Client: This site on YtrA, an HTH-type transcriptional repressor from Actinomycetota, mixes positively charged side chains with hydrophobic patches and glycine-rich backbone. How does a nanobody accommodate all three?

The target is MIHFTVSPSSGVPPYLQLVHQVEQAIRLGHLTRGDRLPTVKEVARMVAVNPNTVLKAYRELEHKGLAQGRPGRGTFVAAEAADPVPEARLRELQDSLAGWIRSARAAGLDADGMTGLFTAALTDTTSKGDDV

The starting nanobody is QVQLQESGGGLVQAGGSLRLSCAASGYLSSDYLMGWYRQAPGKEREFVAAIDWEGSTWYADSVKGRFTISRDNAKNTVYLQMNSLKPEDTAVYYCAALNESDINDEYWGQGTQVTVSS

In silico complex, binder last:
Amino acid sequence: MIHFTVSPSSGVPPYLQLVHQVEQAIRLGHLTRGDRLPTVKEVARMVAVNPNTVLKAYRELEHKGLAQGRPGRGTFVAAEAADPVPEARLRELQDSLAGWIRSARAAGLDADGMTGLFTAALTDTTSKGDDV
Amino acid sequence: QVQLQESGGGLVQAGGSLRLSCAASGYLSSDYLMGWYRQAPGKEREFVAAIDWEGSTWYADSVKGRFTISRDNAKNTVYLQMNSLKPEDTAVYYCAALNESDINDEYWGQGTQVTVSS
Repeated sequence: MIHFTVSPSSGVPPYLQLVHQVEQAIRLGHLTRGDRLPTVKEVARMVAVNPNTVLKAYRELEHKGLAQGRPGRGTFVAAEAADPVPEARLRELQDSLAGWIRSARAAGLDADGMTGLFTAALTDTTSKGDDV
Repeated sequence: QVQLQESGGGLVQAGGSLRLSCAASGYLSSDYLMGWYRQAPGKEREFVAAIDWEGSTWYADSVKGRFTISRDNAKNTVYLQMNSLKPEDTAVYYCAALNESDINDEYWGQGTQVTVSS
């Protein structure tokens, strides 16, 4: 079962945070076509948001073709990852990231510091590509 | 097939109270979340409160501590007790039943006017 989280301080609307998490779960192979998403009220309880926020997220997923409501049965994943990362490659990346996190923590970075450094690194990689 | 009928709206002085009722004609399964929404002229419809079959509740921050949602499952009726009313609570109040098992299955009432005078 997918585990949702919502950050009230992220600057991203809660419904869109839910949409992004489903998108990433599909991309990473944690959700596949035919999987049932949690009910609107289960998600609302899980992340402490009103049910209308969850319904908005699920309707957005349906608009994107990533989910489909089935009368009387619930809401289901309607898409596969277009270009899935092979499981072995993903495990290698996860192991490398775990090592990086241990090193960053030992250097005194908290979660915000790690997020900032990672985000800066992503931006720098994109900027170098653009300069070529 | 299912119709929602609101009642209990009207004119009230600031600081007063009203109780809205929403009766459902027809069958609503335990998969429906019942709720209240409101819309003032020229504004978007906004969430007020919701309640599930088991009695769990959610409230908009603007009404917490003043409004109470409740339900009687035997009567297929949902209530909104509105206390300490303010002029900014003036709106058309809509009852809704939203099916979490089918995100495109929803019912709305016709709305009832609540007017709070200063």

Consultant: Its CDR2 faces the target's K41 and R45, while CDR3 reaches from T39 across L55 and R59 to G72. Numbering is sequential along each chain, without an antibody scheme. All structures and binding changes here are computed, not measured.

Client: Is the S56->D variant predicted to bind worse than the starting design?

Consultant: No, they're comparable. In CDR2, serine's hydrogen bond to the target's R45 becomes a salt bridge with some packing. Trading one polar interaction for another apparently gains little, so S56 stays.

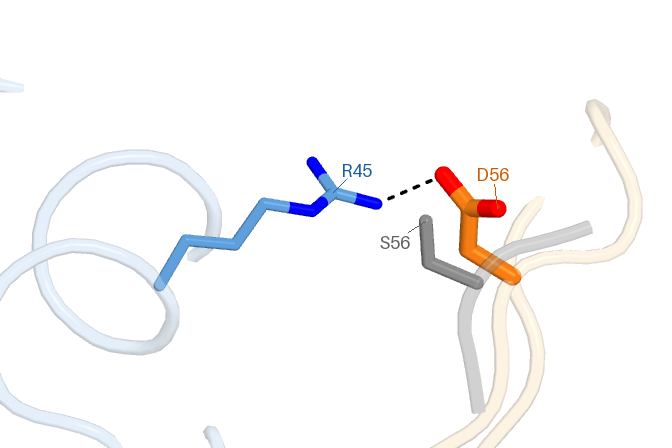
S56->D beside the target's R45, with the old side chain gray, the new one orange and target residues blue. Here and below, any dashes link polar atoms that lie close in one sampled model; the text follows the consensus of the predictions, so the two can differ.

Client: Suppose someone swaps in S101->I. Is that a predicted upgrade?

Consultant: Yes, a large one, making this the best design so far. This CDR3 position gives up packing on the target's G72 and a backbone hydrogen bond with G74, and rests against T39 instead. The binder's D102 gains a hydrogen bond to the G72 backbone, while its E100 loses a salt bridge with the target's K41. Branched isoleucine may seat the whole loop better.

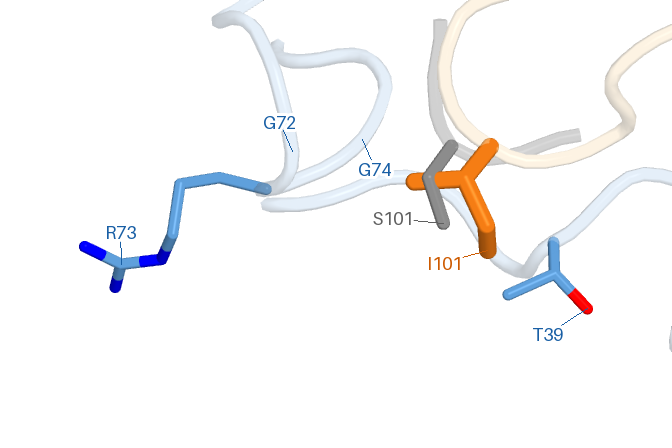
S101->I near the target's T39, G72 and G74.

Client: Could you check whether E54->R gives the target a stronger predicted partner than the best design so far?

Consultant: No, a much weaker one, with no reliable pose. The CDR2 glutamate only grazes the target's K41 and R45, but an arginine there would probably repel both.

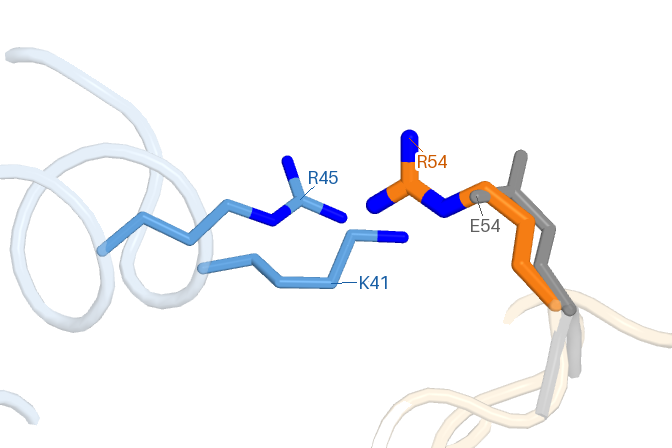
E54->R laid onto the earlier pose, near the target's K41 and R45.

Client: Is L98->I/E100->N expected to bind worse?

Consultant: No, better, so both CDR3 substitutions are kept. Isoleucine covers the target's L55 as leucine does. Asparagine preserves hydrogen bonds to the target's T39 and K41 backbone, and bonds backbone to backbone with V40. The binder's Y37 and S56 gain hydrogen bonds to the target's N52 and R45 respectively, though its I101 slips off T39. Neither substitution can take the credit alone.

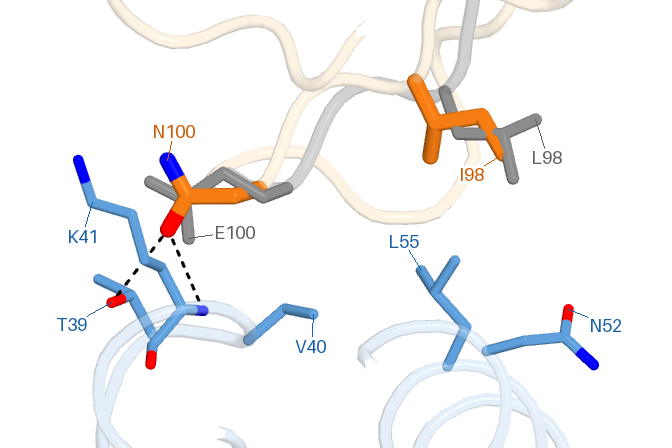
L98->I/E100->N with the target's T39, V40, K41 and L55.

Client: Would L33->V/D102->Y be a modelled upgrade?

Consultant: No, a steep downgrade, and the model cannot place the binder confidently. Beforehand, L33 in CDR1 lies against the target's P51, and D102 in CDR3 brushes the target's P71 and G72. Valine shortens one side chain while tyrosine enlarges the other, and this design cannot separate their effects.

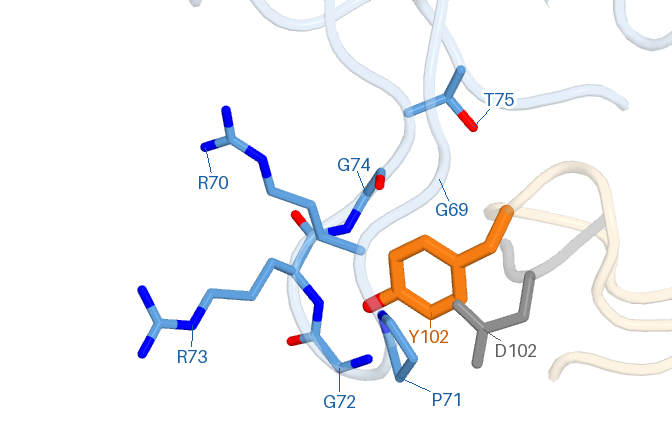
The D102->Y substitution beside the target's G69 to T75.

Client: Does N100->R make a stronger partner in the predictions?

Consultant: No, a far weaker one, without a trustworthy pose. Asparagine fits against the target's T39, V40 and K41. Arginine is probably too long there, and brings positive charge close to that lysine.

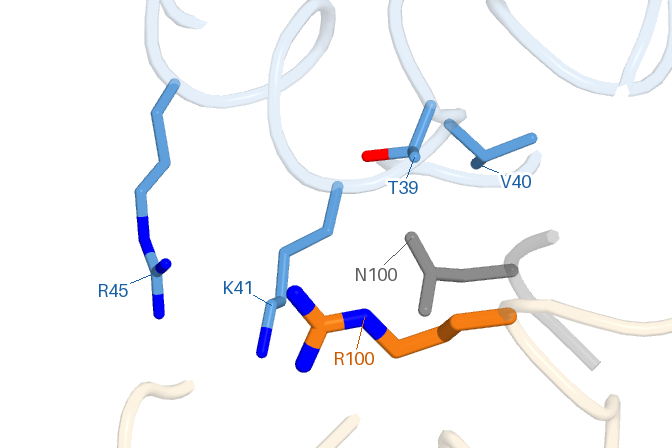
N100->R laid onto the earlier pose, by the target's T39, V40 and K41.

Client: Is N100->T computed to bind worse than the best design so far?

Consultant: Yes, worse. Threonine keeps the backbone bond with the target's V40 and packs against V40 and K41, but the hydrogen bonds to T39 and the K41 backbone disappear. Salt bridges also shift in CDR2. The extra packing seemingly cannot replace asparagine's polar reach.

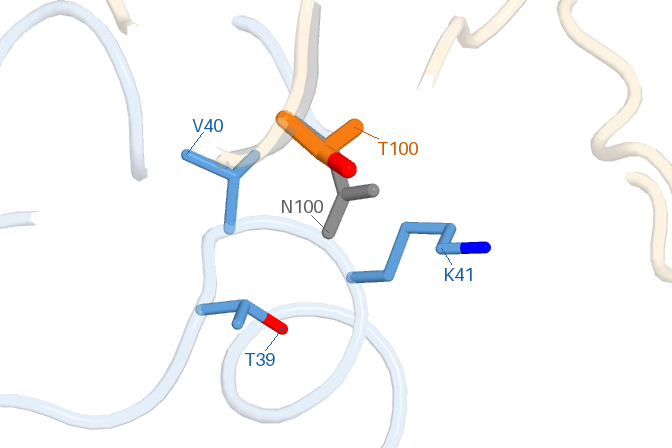
N100->T against the target's T39, V40 and K41.

Client: Suppose we try L33->P/D52->S. Is that an expected upgrade?

Consultant: No, a large downgrade, with no dependable pose. The binder's L33 touches the target's P51, and its D52, in CDR2, forms salt bridges with K41 and R45. Proline may distort CDR1, and serine offers neither charge nor much surface, so either could be responsible.

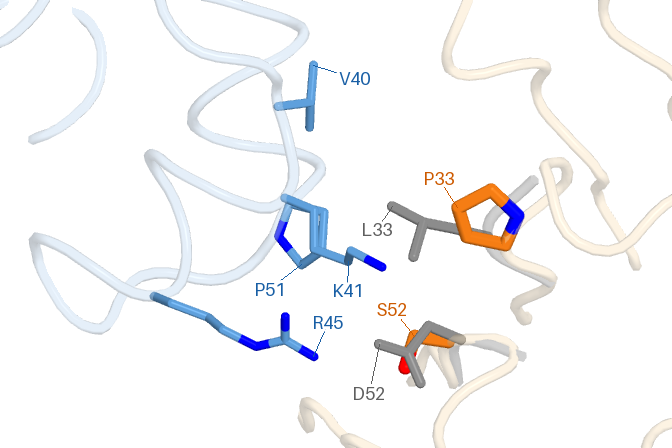
L33->P/D52->S laid onto the earlier pose, near the target's K41, R45 and P51.

Client: Could you check whether I103->W/E106->D gives a stronger modelled partner?

Consultant: No, a much weaker one, and its placement is uncertain. In CDR3, I103 nestles against the target's L55, Y58 and R59, while E106 pairs with R59's charge. Tryptophan might crowd that patch, or the shorter aspartate might fall short.

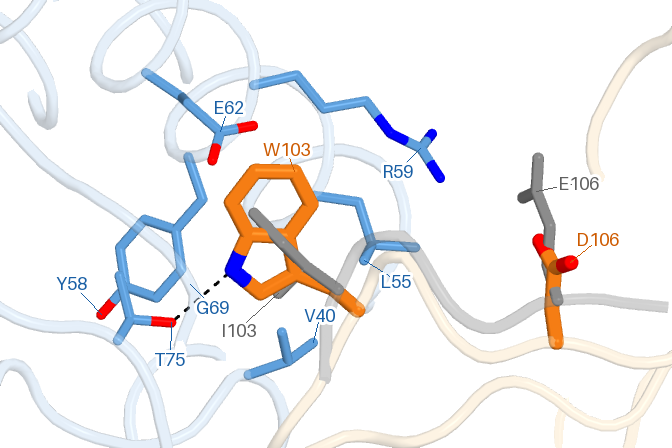
I103->W/E106->D near the target's L55, Y58 and R59.

Client: Is I103->L predicted to bind worse?

Consultant: Yes, far worse. Leucine still meets the target's L55 and Y58 and keeps the backbone hydrogen bond to R59, but no longer packs against that arginine. The binder's N104 loses its hydrogen bond to the target's E62, and CDR2 loses contacts with K41. The two side chains are isomers, so branching seems to matter.

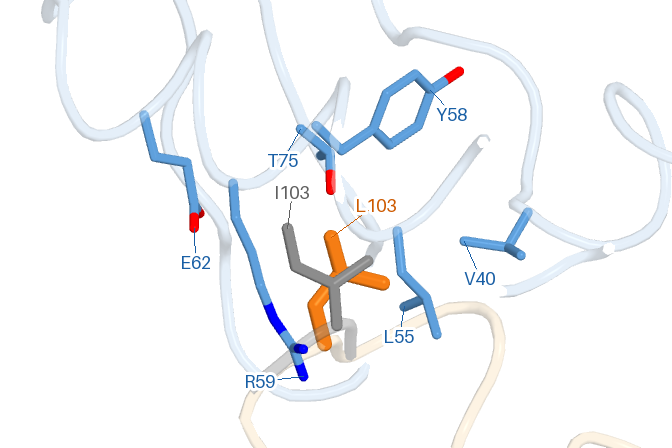
I103->L among the target's L55, Y58, R59 and E62.

Client: Would D102->Y alone be a computed upgrade?

Consultant: No, a big downgrade. Tyrosine spreads over the target's R70, P71, G72 and G74, far more than aspartate does. But the binder's N100 loses its hydrogen bond to the target's T39, and its I103 loses the L55 packing and R59 hydrogen bond. The ring probably levers CDR3 away from its anchors.

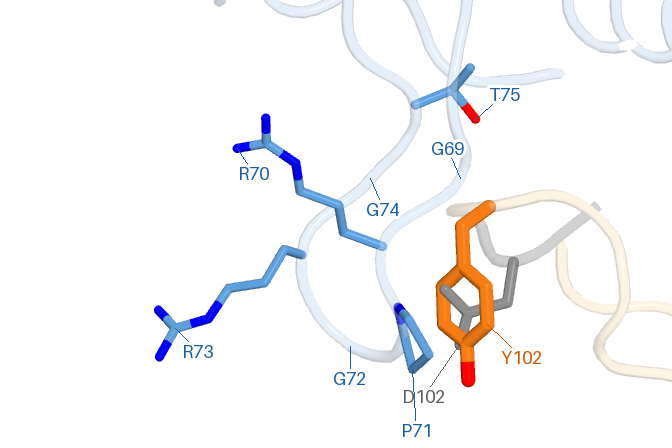
D102->Y against the target's R70, P71, G72 and G74.

Client: Does I101->W offer a stronger predicted partner?

Consultant: No, a far weaker one. Where isoleucine only skims the target, tryptophan packs on its T39 and makes a backbone hydrogen bond with its T75. The binder's Y37 loses its hydrogen bond to the target's N52, but the contacts don't explain so large a drop.

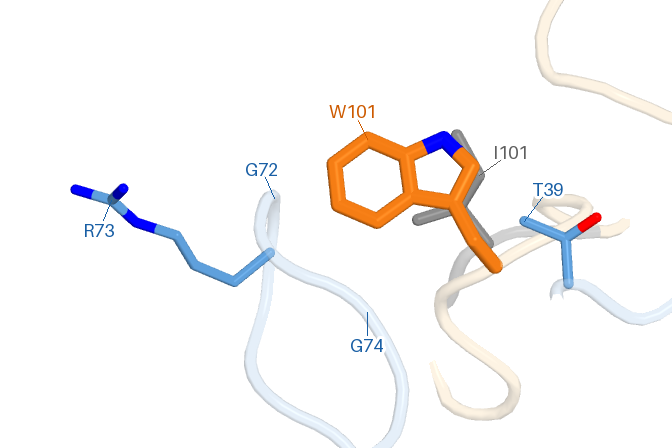
I101->W near the target's T39 and G72 to G74.

Client: Is W58->S expected to bind worse than the best design so far?

Consultant: Yes, much worse. This CDR2 tryptophan covers the target's K41, A44, N50 and P51, whereas serine reaches only N50. The binder's E54 gains a salt bridge with the target's R45, but that apparently cannot replace the broad ring.

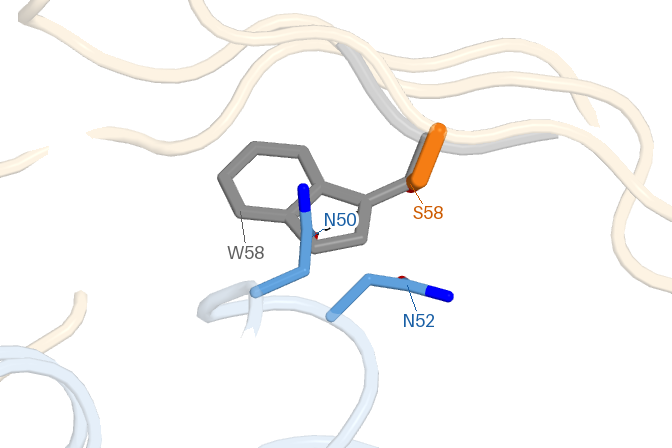
W58->S near the target's N50 and N52, with the old binder laid onto the new pose.

Client: Suppose it's W58->G instead. Is that a predicted upgrade?

Consultant: No, a severe downgrade, with no credible pose. Glycine has no side chain to cover the target's A44 and P51, again suggesting that this position needs bulk.

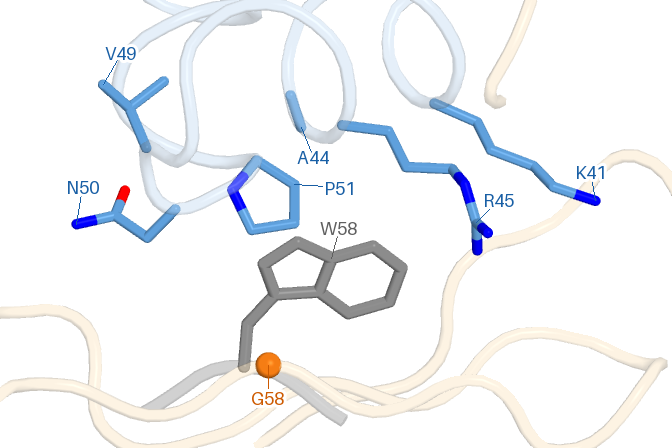
W58->G near the target's K41, A44, N50 and P51.

Client: Could you check whether D52->F gives a stronger computed partner?

Consultant: Yes, a stronger one, and it becomes the best design so far. Phenylalanine gives up aspartate's salt bridges with the target's K41 and R45, and packs on K41 and P51. The binder's E54 now pairs with R45, its W58 shifts from K41 toward the target's A48 and V49, and its L33 leaves P51. The ring plausibly suits proline and lysine's hydrocarbon stem, while E54 handles the charges.

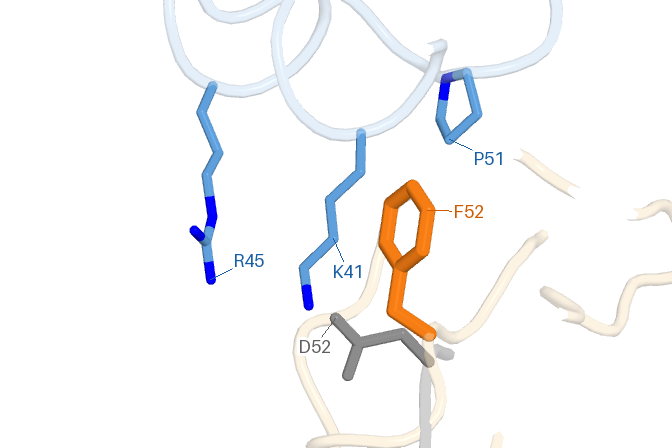
D52->F beside the target's K41, R45 and P51.

Client: Is N100->Y/N104->D modelled as binding worse?

Consultant: Yes, far worse, and no pose is convincing. The binder's N100 hydrogen-bonds along the target's T39 to K41, and its N104 to the target's E62. Tyrosine may be too bulky, and aspartate may repel that glutamate; their shares are unknown.

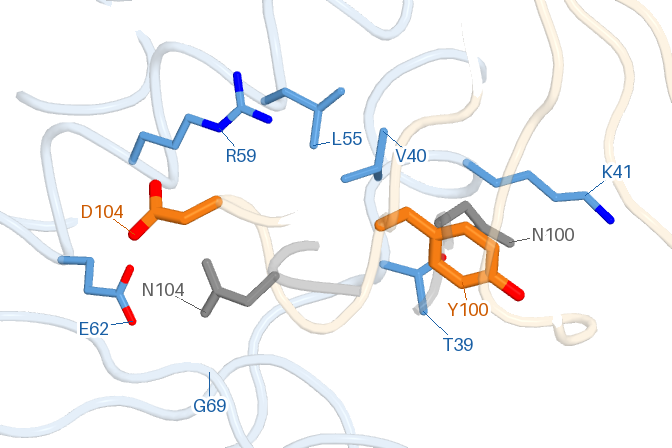
N100->Y/N104->D near the target's T39, K41 and E62.

Client: Would E54->K/N100->R be an expected upgrade?

Consultant: No, a large downgrade, again without a reliable pose. Lysine replaces the acid that bridges the target's K41 and R45, and arginine replaces the amide bonded to its T39. Both add positive charge near K41, so repulsion is a likely cause.

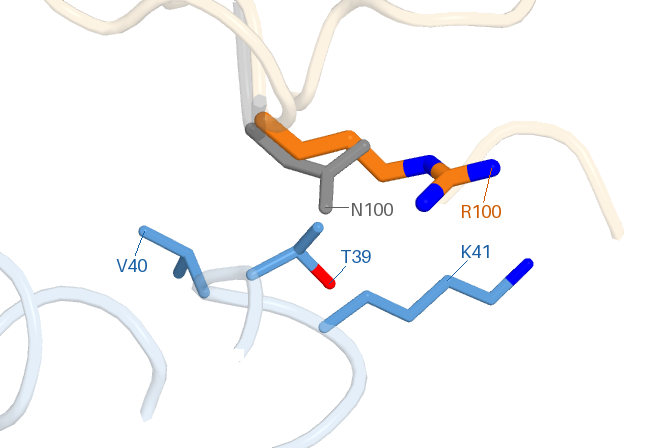
The N100->R substitution laid onto the earlier pose, by the target's T39, V40 and K41.

Client: Does I98->A/D102->F give a stronger predicted partner than the best design so far?

Consultant: No, a much weaker one. Alanine still touches the target's L55. Phenylalanine covers the target's R70, P71, G72 and G74, but lacks aspartate's hydrogen bond to the G72 backbone. The binder's N100 and I103 lose the same contacts as with tyrosine at 102, which casts suspicion on the ring without clearing alanine.

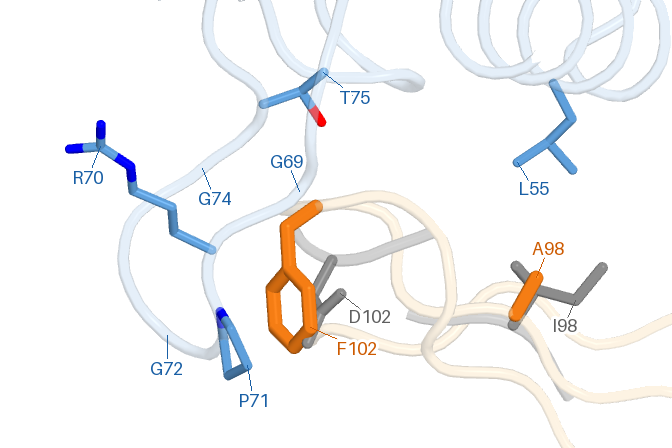
I98->A/D102->F with the target's L55, R70, P71 and G72.

Client: Which design is best overall?

Consultant: The one carrying D52->F/L98->I/E100->N/S101->I. It is predicted to bind far better than the start, with a confidently modelled interface.

Its sequence is QVQLQESGGGLVQAGGSLRLSCAASGYLSSDYLMGWYRQAPGKEREFVAAIFWEGSTWYADSVKGRFTISRDNAKNTVYLQMNSLKPEDTAVYYCAAINNIDINDEYWGQGTQVTVSS

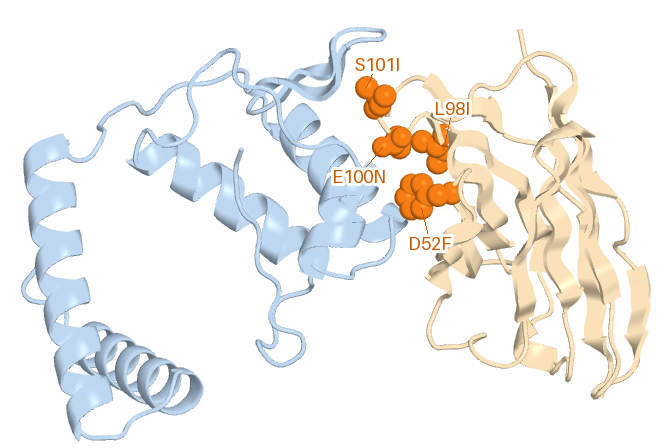
The final complex, target pale blue and binder pale orange, with changed side chains as orange spheres.

Client: So what does this target want?

Consultant: In CDR2, the predictions favor aromatic F52 and W58 over the target's surface around P51, with acidic E54 facing its K41 and R45. Framework residues Y37 and F47 support them at the target's N50 and N52.

In CDR3, they favor a compact amide at 100 for the target's T39 to K41, isoleucine at 101, and aspartate at 102 beside its G72. The binder's I98 and I103 cover the target's L55, while its N104 and E106 meet the target's E62 and R59 respectively.

They disfavor positive charge at binder positions 54 and 100, small residues at 58, bulky rings at 101 and 102, and even leucine at 103. Added contact seems to pay only when the neighboring anchors stay seated.